# Fitting an antibody to a charged and greasy surface

How do you cover a hydrophobic patch when it is fringed with lysines and arginines? Nonpolar side chains favor burial, while charged groups give up their water only at a price. That is the problem this site on gamma-aminobutyric acid receptor-associated protein-like 1 poses for our antibody Fv.

The target sequence: MSSQYQRSVPVEVRRAEGERVRAKHPDKIPIIVERAQRSRAPELDKKKYLVPSDLTVGQLCFLIRQRVSLRPEEALFFFVNNSLPPSSSPLSAVYEEHHEEDLFLYMTYSNESVYGA

The starting antibody: VH: QVQLVESGGGVVRPGRSLRLSCAASGFTFSSNDMNWVRQAPGKGLEWVAYINEDGDEKYYRDSVKGRFTISRDDSKNTLYLQMNSLRTEDTAVYYCARADSLLMIDDEGSYAMDVWGLGTTVTVSS VL: DIVMTQSPLSLSVTPGEPASISCRSSQSLLDKRIDYAVDWYLQKPGHSPQLLIYLAALQYSGVPDRFSGSGSGTEYTLKISRVEAEDVGVYYCMQSIQKRFTFGQGTKLEIK

Structure prediction before any mutation:
């Protein structure tokens, strides 16, 4: 599986950036957030997020909803490795389990609760 | 323990100068943006000046621009505010505050002030 | 500069009851590079300010869950679901979307 960020930035560049960011900000989680390929949700203009380690999946979802201007009744779901992490999970826990070799956590969002729909 | 301690306050006449210092400990000072914020007696908070972690980006409120200079010495973990041509309206408690990029988006950080010093009092009176 | 206007300026609350403080900006905060850069601070009597909420709605580490923030555009709100005696002090909103930061006037919260 590849993200748009991974296709546009060489792995050695991404790894060097991930290592630098983790060394400089060991209390923060580097995340790439992109829209799922087939989602009808609005696209984000900015993909790269550095967040506090205790920020939850639900809090990140709230931030992204505001950035794409979704109404309260409109649903947004976050995916890591094709599955929905619990909204109460701290991003540090999700990162520890799912970060990639470049030291980024890759997440996608969709208006539907099934990945790829 | 993360700590900021201000010093250098005092009582001076209008037109004089003071230099405030803020000693930082318990964190990597060179990795943080810094601010000065003041509070006049019985009044609210008022931002004064900002300096980024590299020391090459500085901003000031209009009322102090040209009179105050923010600077930092990372080898001493110290933030400075040089206050020249002091006026009576500069009378306040001056706080040093750490801006942490608590959350960054495409390398742009928030500027929330998560650690504050105890303040140092500056009184400008004739 | 962006003016931040708080309402009310003073609030007296029975312990255990909710409280709500509003902050209005003189221009929309949606069009900047970091949207919703409105932060909330509490200054307890005799103390320095402390950060409560950043980016309009995110709780700073260690802040009790009873504090929540919301808002967008020009309207932002801090809510305390159940006021406790330790919550007494002056609350400030601040816009940090420009590196020329501005605070609201403050809202003094007291216990009845």

Numbering runs sequentially along each chain. Nothing here is measured: the structures and outcomes all come from computation.

At the start, the antibody's CDR-H3 loop lies along the target strand bearing Lys48 and Leu50, while light-chain loops meet the helix bearing Phe62 and Arg67. We build each variant on the best design so far, the incumbent, and compare the two.

## Heavy-chain Met104Gln

Heavy-chain Met104, in CDR-H3, rests against target Leu50, and their backbones share a hydrogen bond. The Met104Gln variant is a keeper, predicted to bind better, and becomes the incumbent.

Glutamine preserves both interactions, although light-chain Leu58 loses its packing against target Leu55. Perhaps a polar tip suits a partly exposed position, but the contacts don't explain the gain.

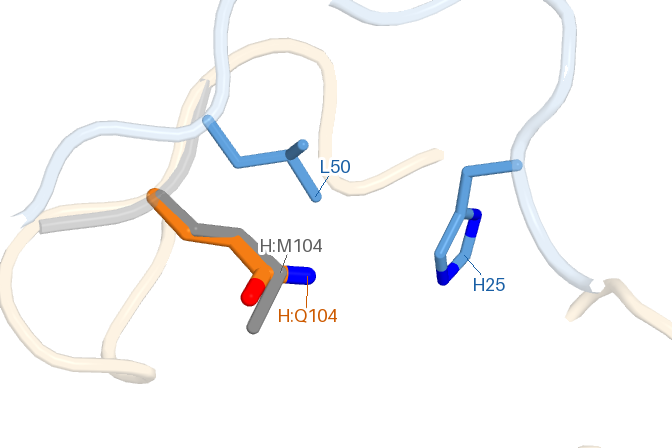
Heavy-chain Met104Gln beside target His25 and Leu50, with the old side chain gray, the new one orange and target residues blue. Here and below, any dashes link polar atoms that lie close in one sampled model; the discussion ignores those that don't recur across predictions.

## Heavy-chain Leu103Ala and Ile105Val

On either side of that glutamine, heavy-chain Leu103 touches target Val51 and Leu63, and heavy-chain Ile105 touches target Lys46, Tyr49 and Arg67. Together, Leu103Ala and Ile105Val make predicted binding far weaker.

No reliable pose emerges. Lost hydrophobic bulk is a plausible cause, though we cannot divide the blame.

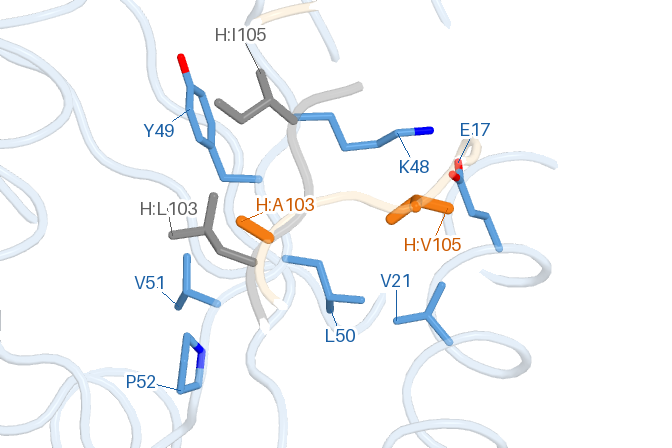
Heavy-chain Leu103Ala and Ile105Val, laid onto the earlier pose near target Tyr49, Leu50 and Val51.

## Light-chain Arg33Asp

Light-chain Arg33, in CDR-L1, only grazes target Lys46 and Arg67. With Arg33Asp installed, we expect an inferior binder.

Yet the aspartate makes a salt bridge and a backbone hydrogen bond to target Lys46. These contacts don't account for the loss, although an exposed ion pair often repays little of its desolvation cost.

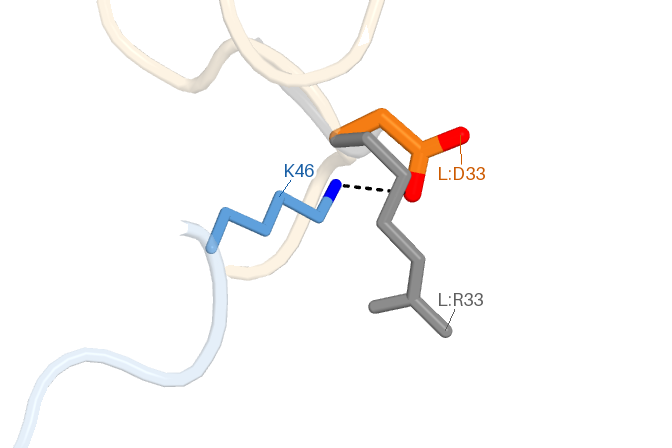
Light-chain Arg33Asp beside target Lys46.

## Light-chain Ile34Arg

Next door, light-chain Ile34 has no consistent contact with the target. Variant Ile34Arg brings a loss in predicted affinity.

The arginine finds a hydrogen bond to target Ser69, but adding positive charge near target Arg67 may cost more than that bond returns.

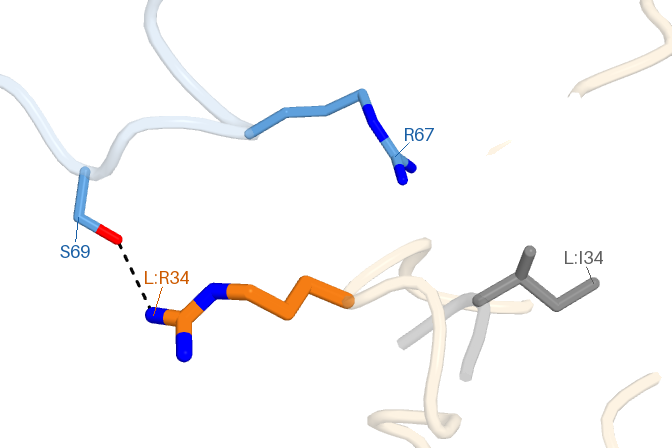
Light-chain Ile34Arg near target Arg67 and Ser69, with the old binder laid onto the new pose.

## Light-chain Leu58Ile

In CDR-L2, light-chain Leu58 now just brushes target Gln59. The antibody carrying Leu58Ile falls far short of the incumbent in modelled binding.

Isoleucine settles against target Leu55 and Leu63, and heavy-chain Ser101 gains a backbone hydrogen bond to target Lys28. The added contacts leave the result unexplained; branching closer to the backbone may strain the loop.

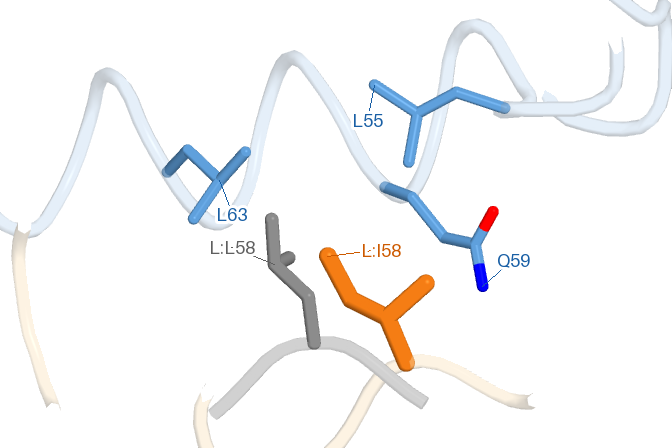
Light-chain Leu58Ile among target Leu55, Gln59 and Leu63.

## Heavy-chain Asp106Leu

Back in CDR-H3, heavy-chain Asp106 leans on target Lys46 and hydrogen-bonds to the backbone of target Lys48 through both its own backbone and its side chain. Asp106Leu leaves the antibody a far weaker binder in the prediction.

Its placement becomes uncertain. Leucine's side chain cannot hydrogen-bond, so the change probably removes an anchor to the strand.

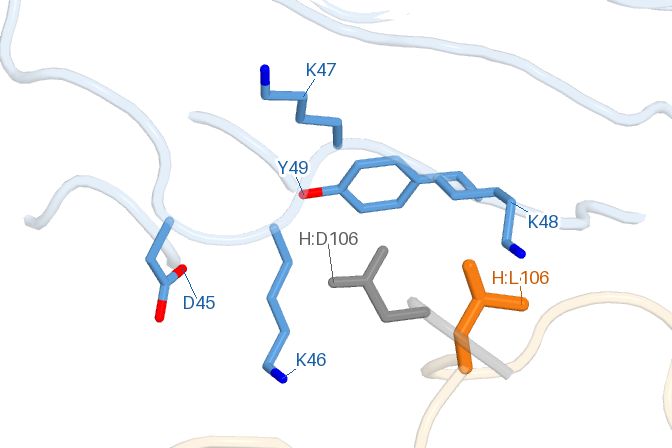
Heavy-chain Asp106Leu, laid onto the earlier pose beside target Lys46, Lys47 and Lys48.

## Heavy-chain Leu103Ile

We return to heavy-chain Leu103, seated against target Val51 and Leu63. The Leu103Ile variant is one to keep: it is predicted to bind better and takes over as incumbent.

Isoleucine holds the same partners, and light-chain Lys32 gains a backbone hydrogen bond to target Lys46. The same hydrophobic volume, differently shaped, may fit this patch more snugly.

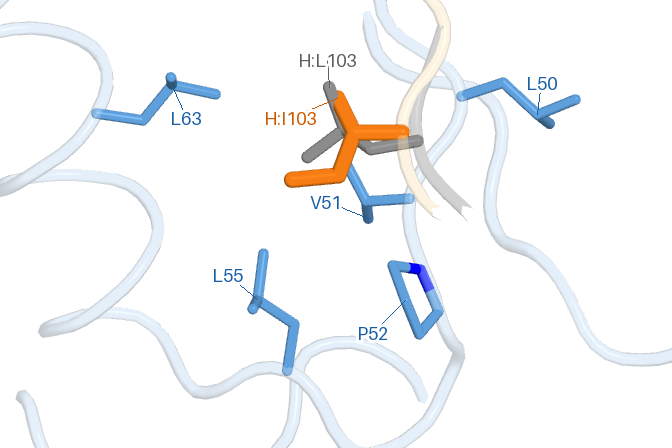
Heavy-chain Leu103Ile among target Leu50, Val51, Pro52, Leu55 and Leu63.

## Heavy-chain Ser31Thr

Over in CDR-H1, heavy-chain Ser31 lies against target Lys24. Ser31Thr makes essentially no difference to computed binding, so serine stays.

Threonine keeps that contact, and light-chain Tyr36 picks up packing against target Gln66. The extra methyl group seems to be simply tolerated.

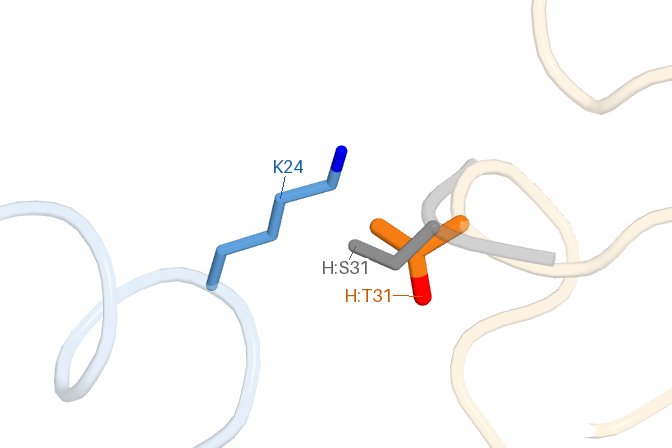
Heavy-chain Ser31Thr beside target Lys24.

## Heavy-chain Asp106Gly and light-chain Tyr54Asp

Heavy-chain Asp106 holds the backbone of target Lys48, while light-chain Tyr54, a framework residue, skims target Pro52 and Leu55. With Asp106Gly and Tyr54Asp installed, the antibody is expected to prove a far inferior binder.

We have no trustworthy pose to inspect. Glycine may loosen CDR-H3, and the new aspartate puts charge near nonpolar surface; either could be responsible.

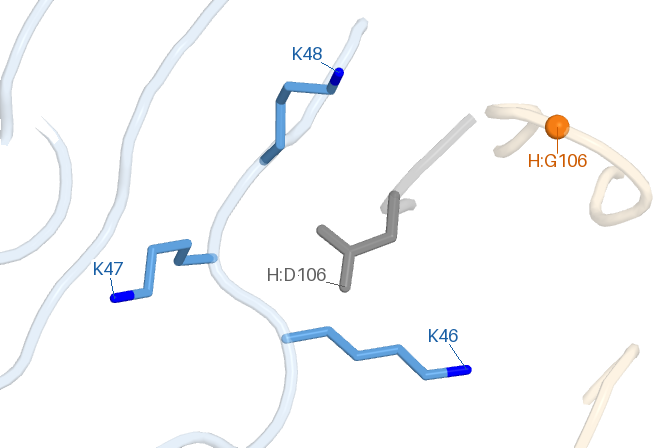
Heavy-chain Asp106Gly, laid onto the earlier pose near target Lys46, Lys47 and Lys48.

## Heavy-chain Ile105Asp and Asp106Gln

Between them, heavy-chain Ile105 and Asp106 contact target Lys46, Lys48, Tyr49 and Arg67. Combining Ile105Asp with Asp106Gln shifts the negative charge one position along, and gives a large loss in predicted affinity.

The binding geometry is unresolved. Likely liabilities are a carboxylate against target Tyr49 and a longer, neutral residue at the strand, but their effects are not separated.

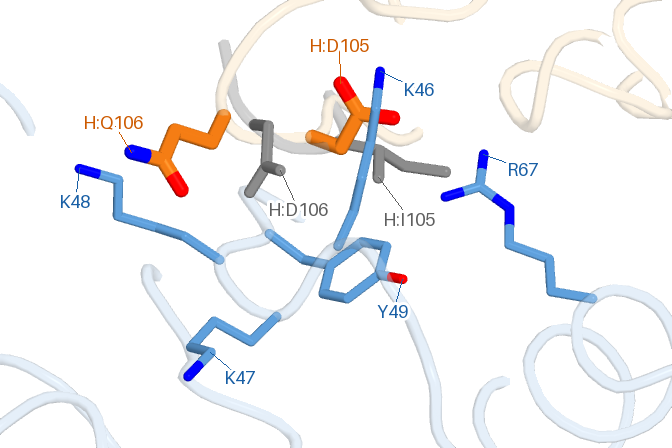
Heavy-chain Ile105Asp and Asp106Gln with target Lys46, Lys48, Tyr49 and Arg67.

## Light-chain Ala57Met and Ser61Tyr

In CDR-L2, light-chain Ala57 sits against target Phe62, and light-chain Ser61 hydrogen-bonds to target Asp54. Carrying Ala57Met and Ser61Tyr, the antibody badly underperforms the incumbent in predicted binding.

Methionine reaches target Phe62 and Gln66, while tyrosine touches Asp54 without the hydrogen bond. Heavy-chain Asp106 adds a bond to the backbone of target Lys47. Crowding or the lost serine bond could explain the drop.

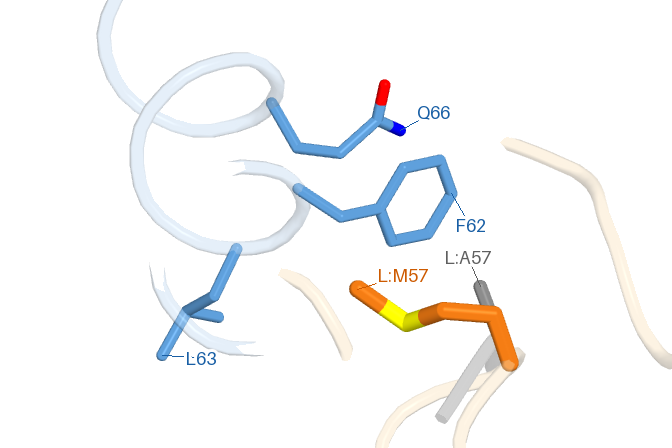
Light-chain Ala57Met near target Phe62, Leu63 and Gln66.

## Heavy-chain Ile105Val and light-chain Asp35Leu

Both old residues touch target Arg67: light-chain Asp35, in CDR-L1, forms a salt bridge with it, and heavy-chain Ile105 also contacts target Lys46 and Tyr49. Ile105Val with Asp35Leu leaves the antibody a stronger predicted binder, and we carry both forward.

Valine keeps target Lys46 and Tyr49, and leucine lies against Gln66. Target Arg67 trades those old contacts for a hydrogen bond to the backbone of light-chain Ile34, while light-chain Lys32 loses its bond to target Lys46. CDR-L1 may sit better against the helix, though neither change can claim the credit alone.

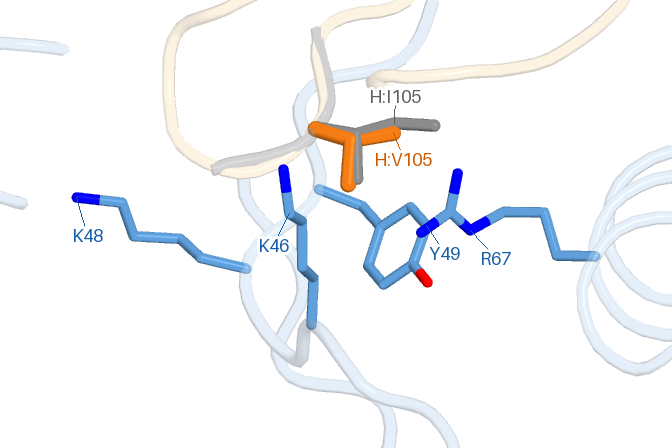
Heavy-chain Ile105Val with target Lys46, Lys48, Tyr49 and Arg67.

## Light-chain Arg33Asp, revisited

In this incumbent, the backbone of light-chain Arg33 hydrogen-bonds to target Arg67. The Arg33Asp variant now shows no real gain or loss in predicted binding, so arginine stays.

Aspartate retains that bond and adds packing and a salt bridge with target Lys46. Heavy-chain Ser101 gains a backbone bond to target Lys28, but light-chain Ile34 loses its bond to target Arg67. These may cancel, and the contrast with the earlier attempt suggests that context matters.

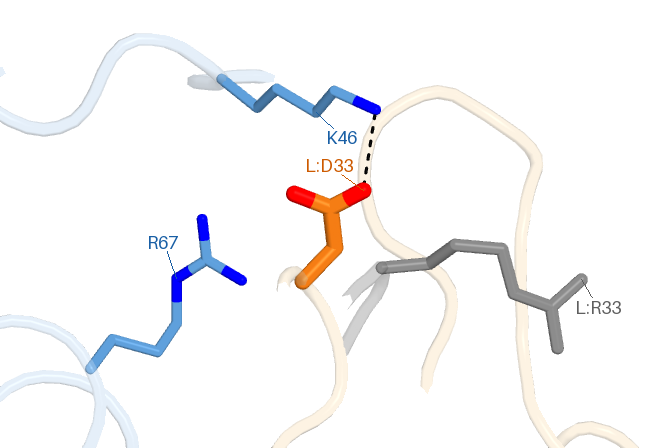
Light-chain Arg33Asp with target Lys46 and Arg67.

## Heavy-chain Asp106Glu and light-chain Leu58Ile

Heavy-chain Asp106 still engages target Lys46 and Lys48, while light-chain Leu58 lightly touches target Gln59 and Phe62. Asp106Glu plus Leu58Ile makes modelled binding far weaker.

Glutamate keeps the old contacts, adding packing against target Lys48 and a bond to the Lys47 backbone. The new isoleucine only grazes target Leu55 and Gln59, and heavy-chain Ile103 reaches Leu55. The contacts offer no clear cause, though Leu58Ile has already fared poorly alone.

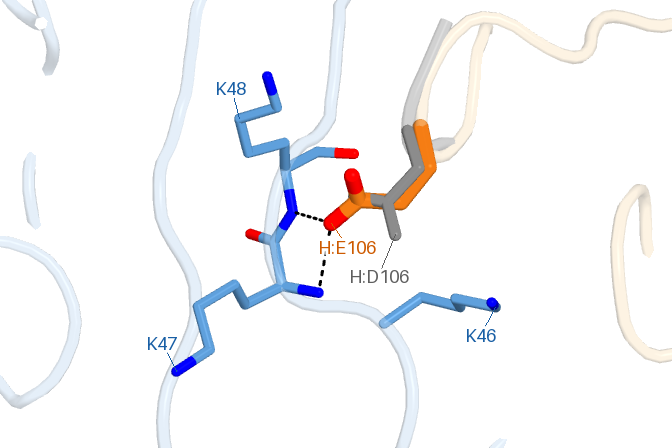
Heavy-chain Asp106Glu from the paired variant, beside target Lys46, Lys47 and Lys48.

## Heavy-chain Asp106Glu

Now we change only heavy-chain Asp106, the partner of target Lys46 and Lys48. With Asp106Glu installed, the antibody is predicted to be an inferior binder, by less than the pair.

Glutamate makes the same expanded contacts. Heavy-chain Ser101 bonds to target Lys28 and light-chain Leu35 touches target Arg67, but heavy-chain Ser31 and light-chain Ile34 lose their contacts with target Lys24 and Arg67, respectively. Since charge is conserved, the extra length may be nudging the interface out of place.

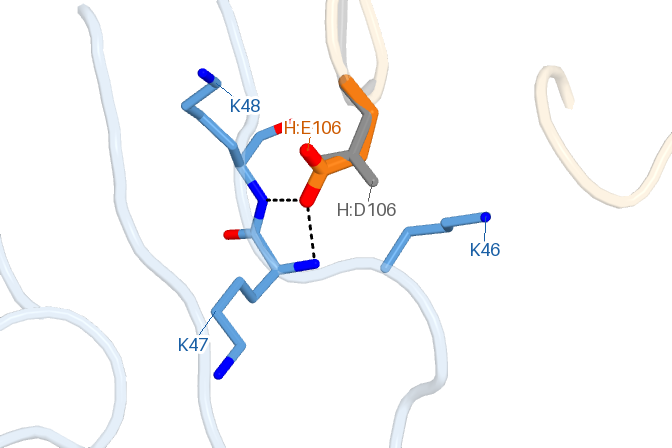
Heavy-chain Asp106Glu beside target Lys46, Lys47 and Lys48.

## Light-chain Ser61Tyr

Light-chain Ser61 offers its hydroxyl to target Asp54. Variant Ser61Tyr gives a large loss in predicted affinity.

Tyrosine scarcely reaches that aspartate, and light-chain Ile34 loses its bond to target Arg67. The ring probably carries the hydroxyl out of position. This change could account for the earlier drop with Ala57Met, whose own effect remains unknown.

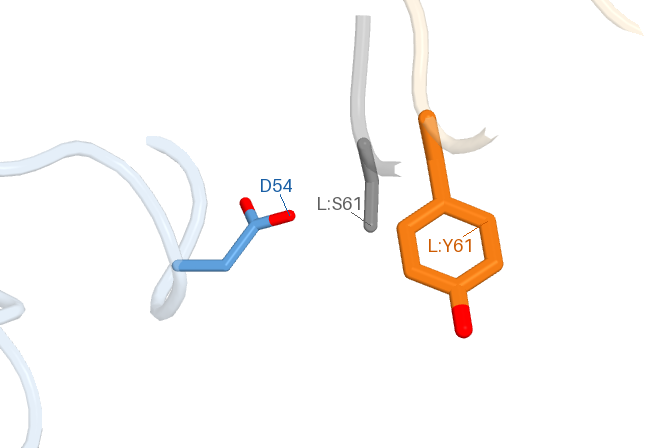
Light-chain Ser61Tyr beside target Asp54.

## Heavy-chain Leu103Ile, Met104Gln and Ile105Val with light-chain Asp35Leu

The best design carries these four changes and is predicted to bind far better than the start, with a confidently modelled interface.

Its sequence: VH: QVQLVESGGGVVRPGRSLRLSCAASGFTFSSNDMNWVRQAPGKGLEWVAYINEDGDEKYYRDSVKGRFTISRDDSKNTLYLQMNSLRTEDTAVYYCARADSLIQVDDEGSYAMDVWGLGTTVTVSS VL: DIVMTQSPLSLSVTPGEPASISCRSSQSLLDKRILYAVDWYLQKPGHSPQLLIYLAALQYSGVPDRFSGSGSGTEYTLKISRVEAEDVGVYYCMQSIQKRFTFGQGTKLEIK

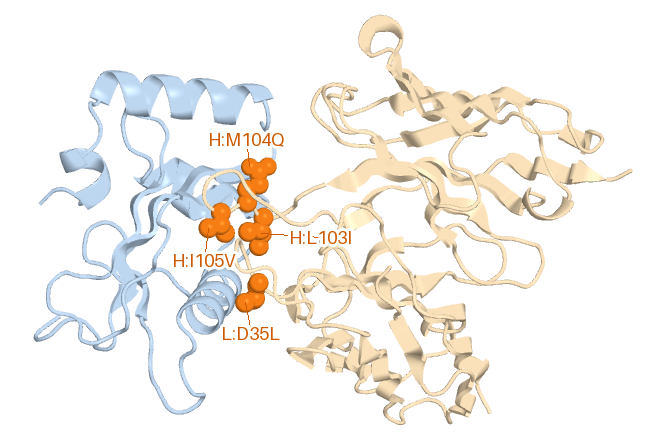
The final complex, with the target pale blue, the antibody pale orange and the changed side chains as orange spheres.

So what does this target want? The predictions favor a CDR-H3 paired backbone to backbone with target Lys48 and Leu50. On the heavy chain, they favor isoleucine at 103 against target Val51 and Leu63, glutamine over methionine at 104, and a compact hydrophobic residue at 105 against target Tyr49. At 106 they favor aspartate, for which even glutamate is a poorer substitute. Heavy-chain Glu53, Asp100 and Asp107 pair with target Lys24, Lys28 and Lys48, though no variant tests them.

On the light chain, the predictions favor leucine at 35 alongside heavy-chain Val105, with the CDR-L1 backbone meeting target Arg67. They also favor retaining leucine at 58 and a small hydrogen-bond donor at 61, facing target Asp54.

They argue against trimming both heavy-chain 103 and 105, placing arginine at light-chain 34, or putting a bulky ring at light-chain 61. They also caution against trusting a new contact for its own sake, since even an added salt bridge can accompany weaker predicted binding.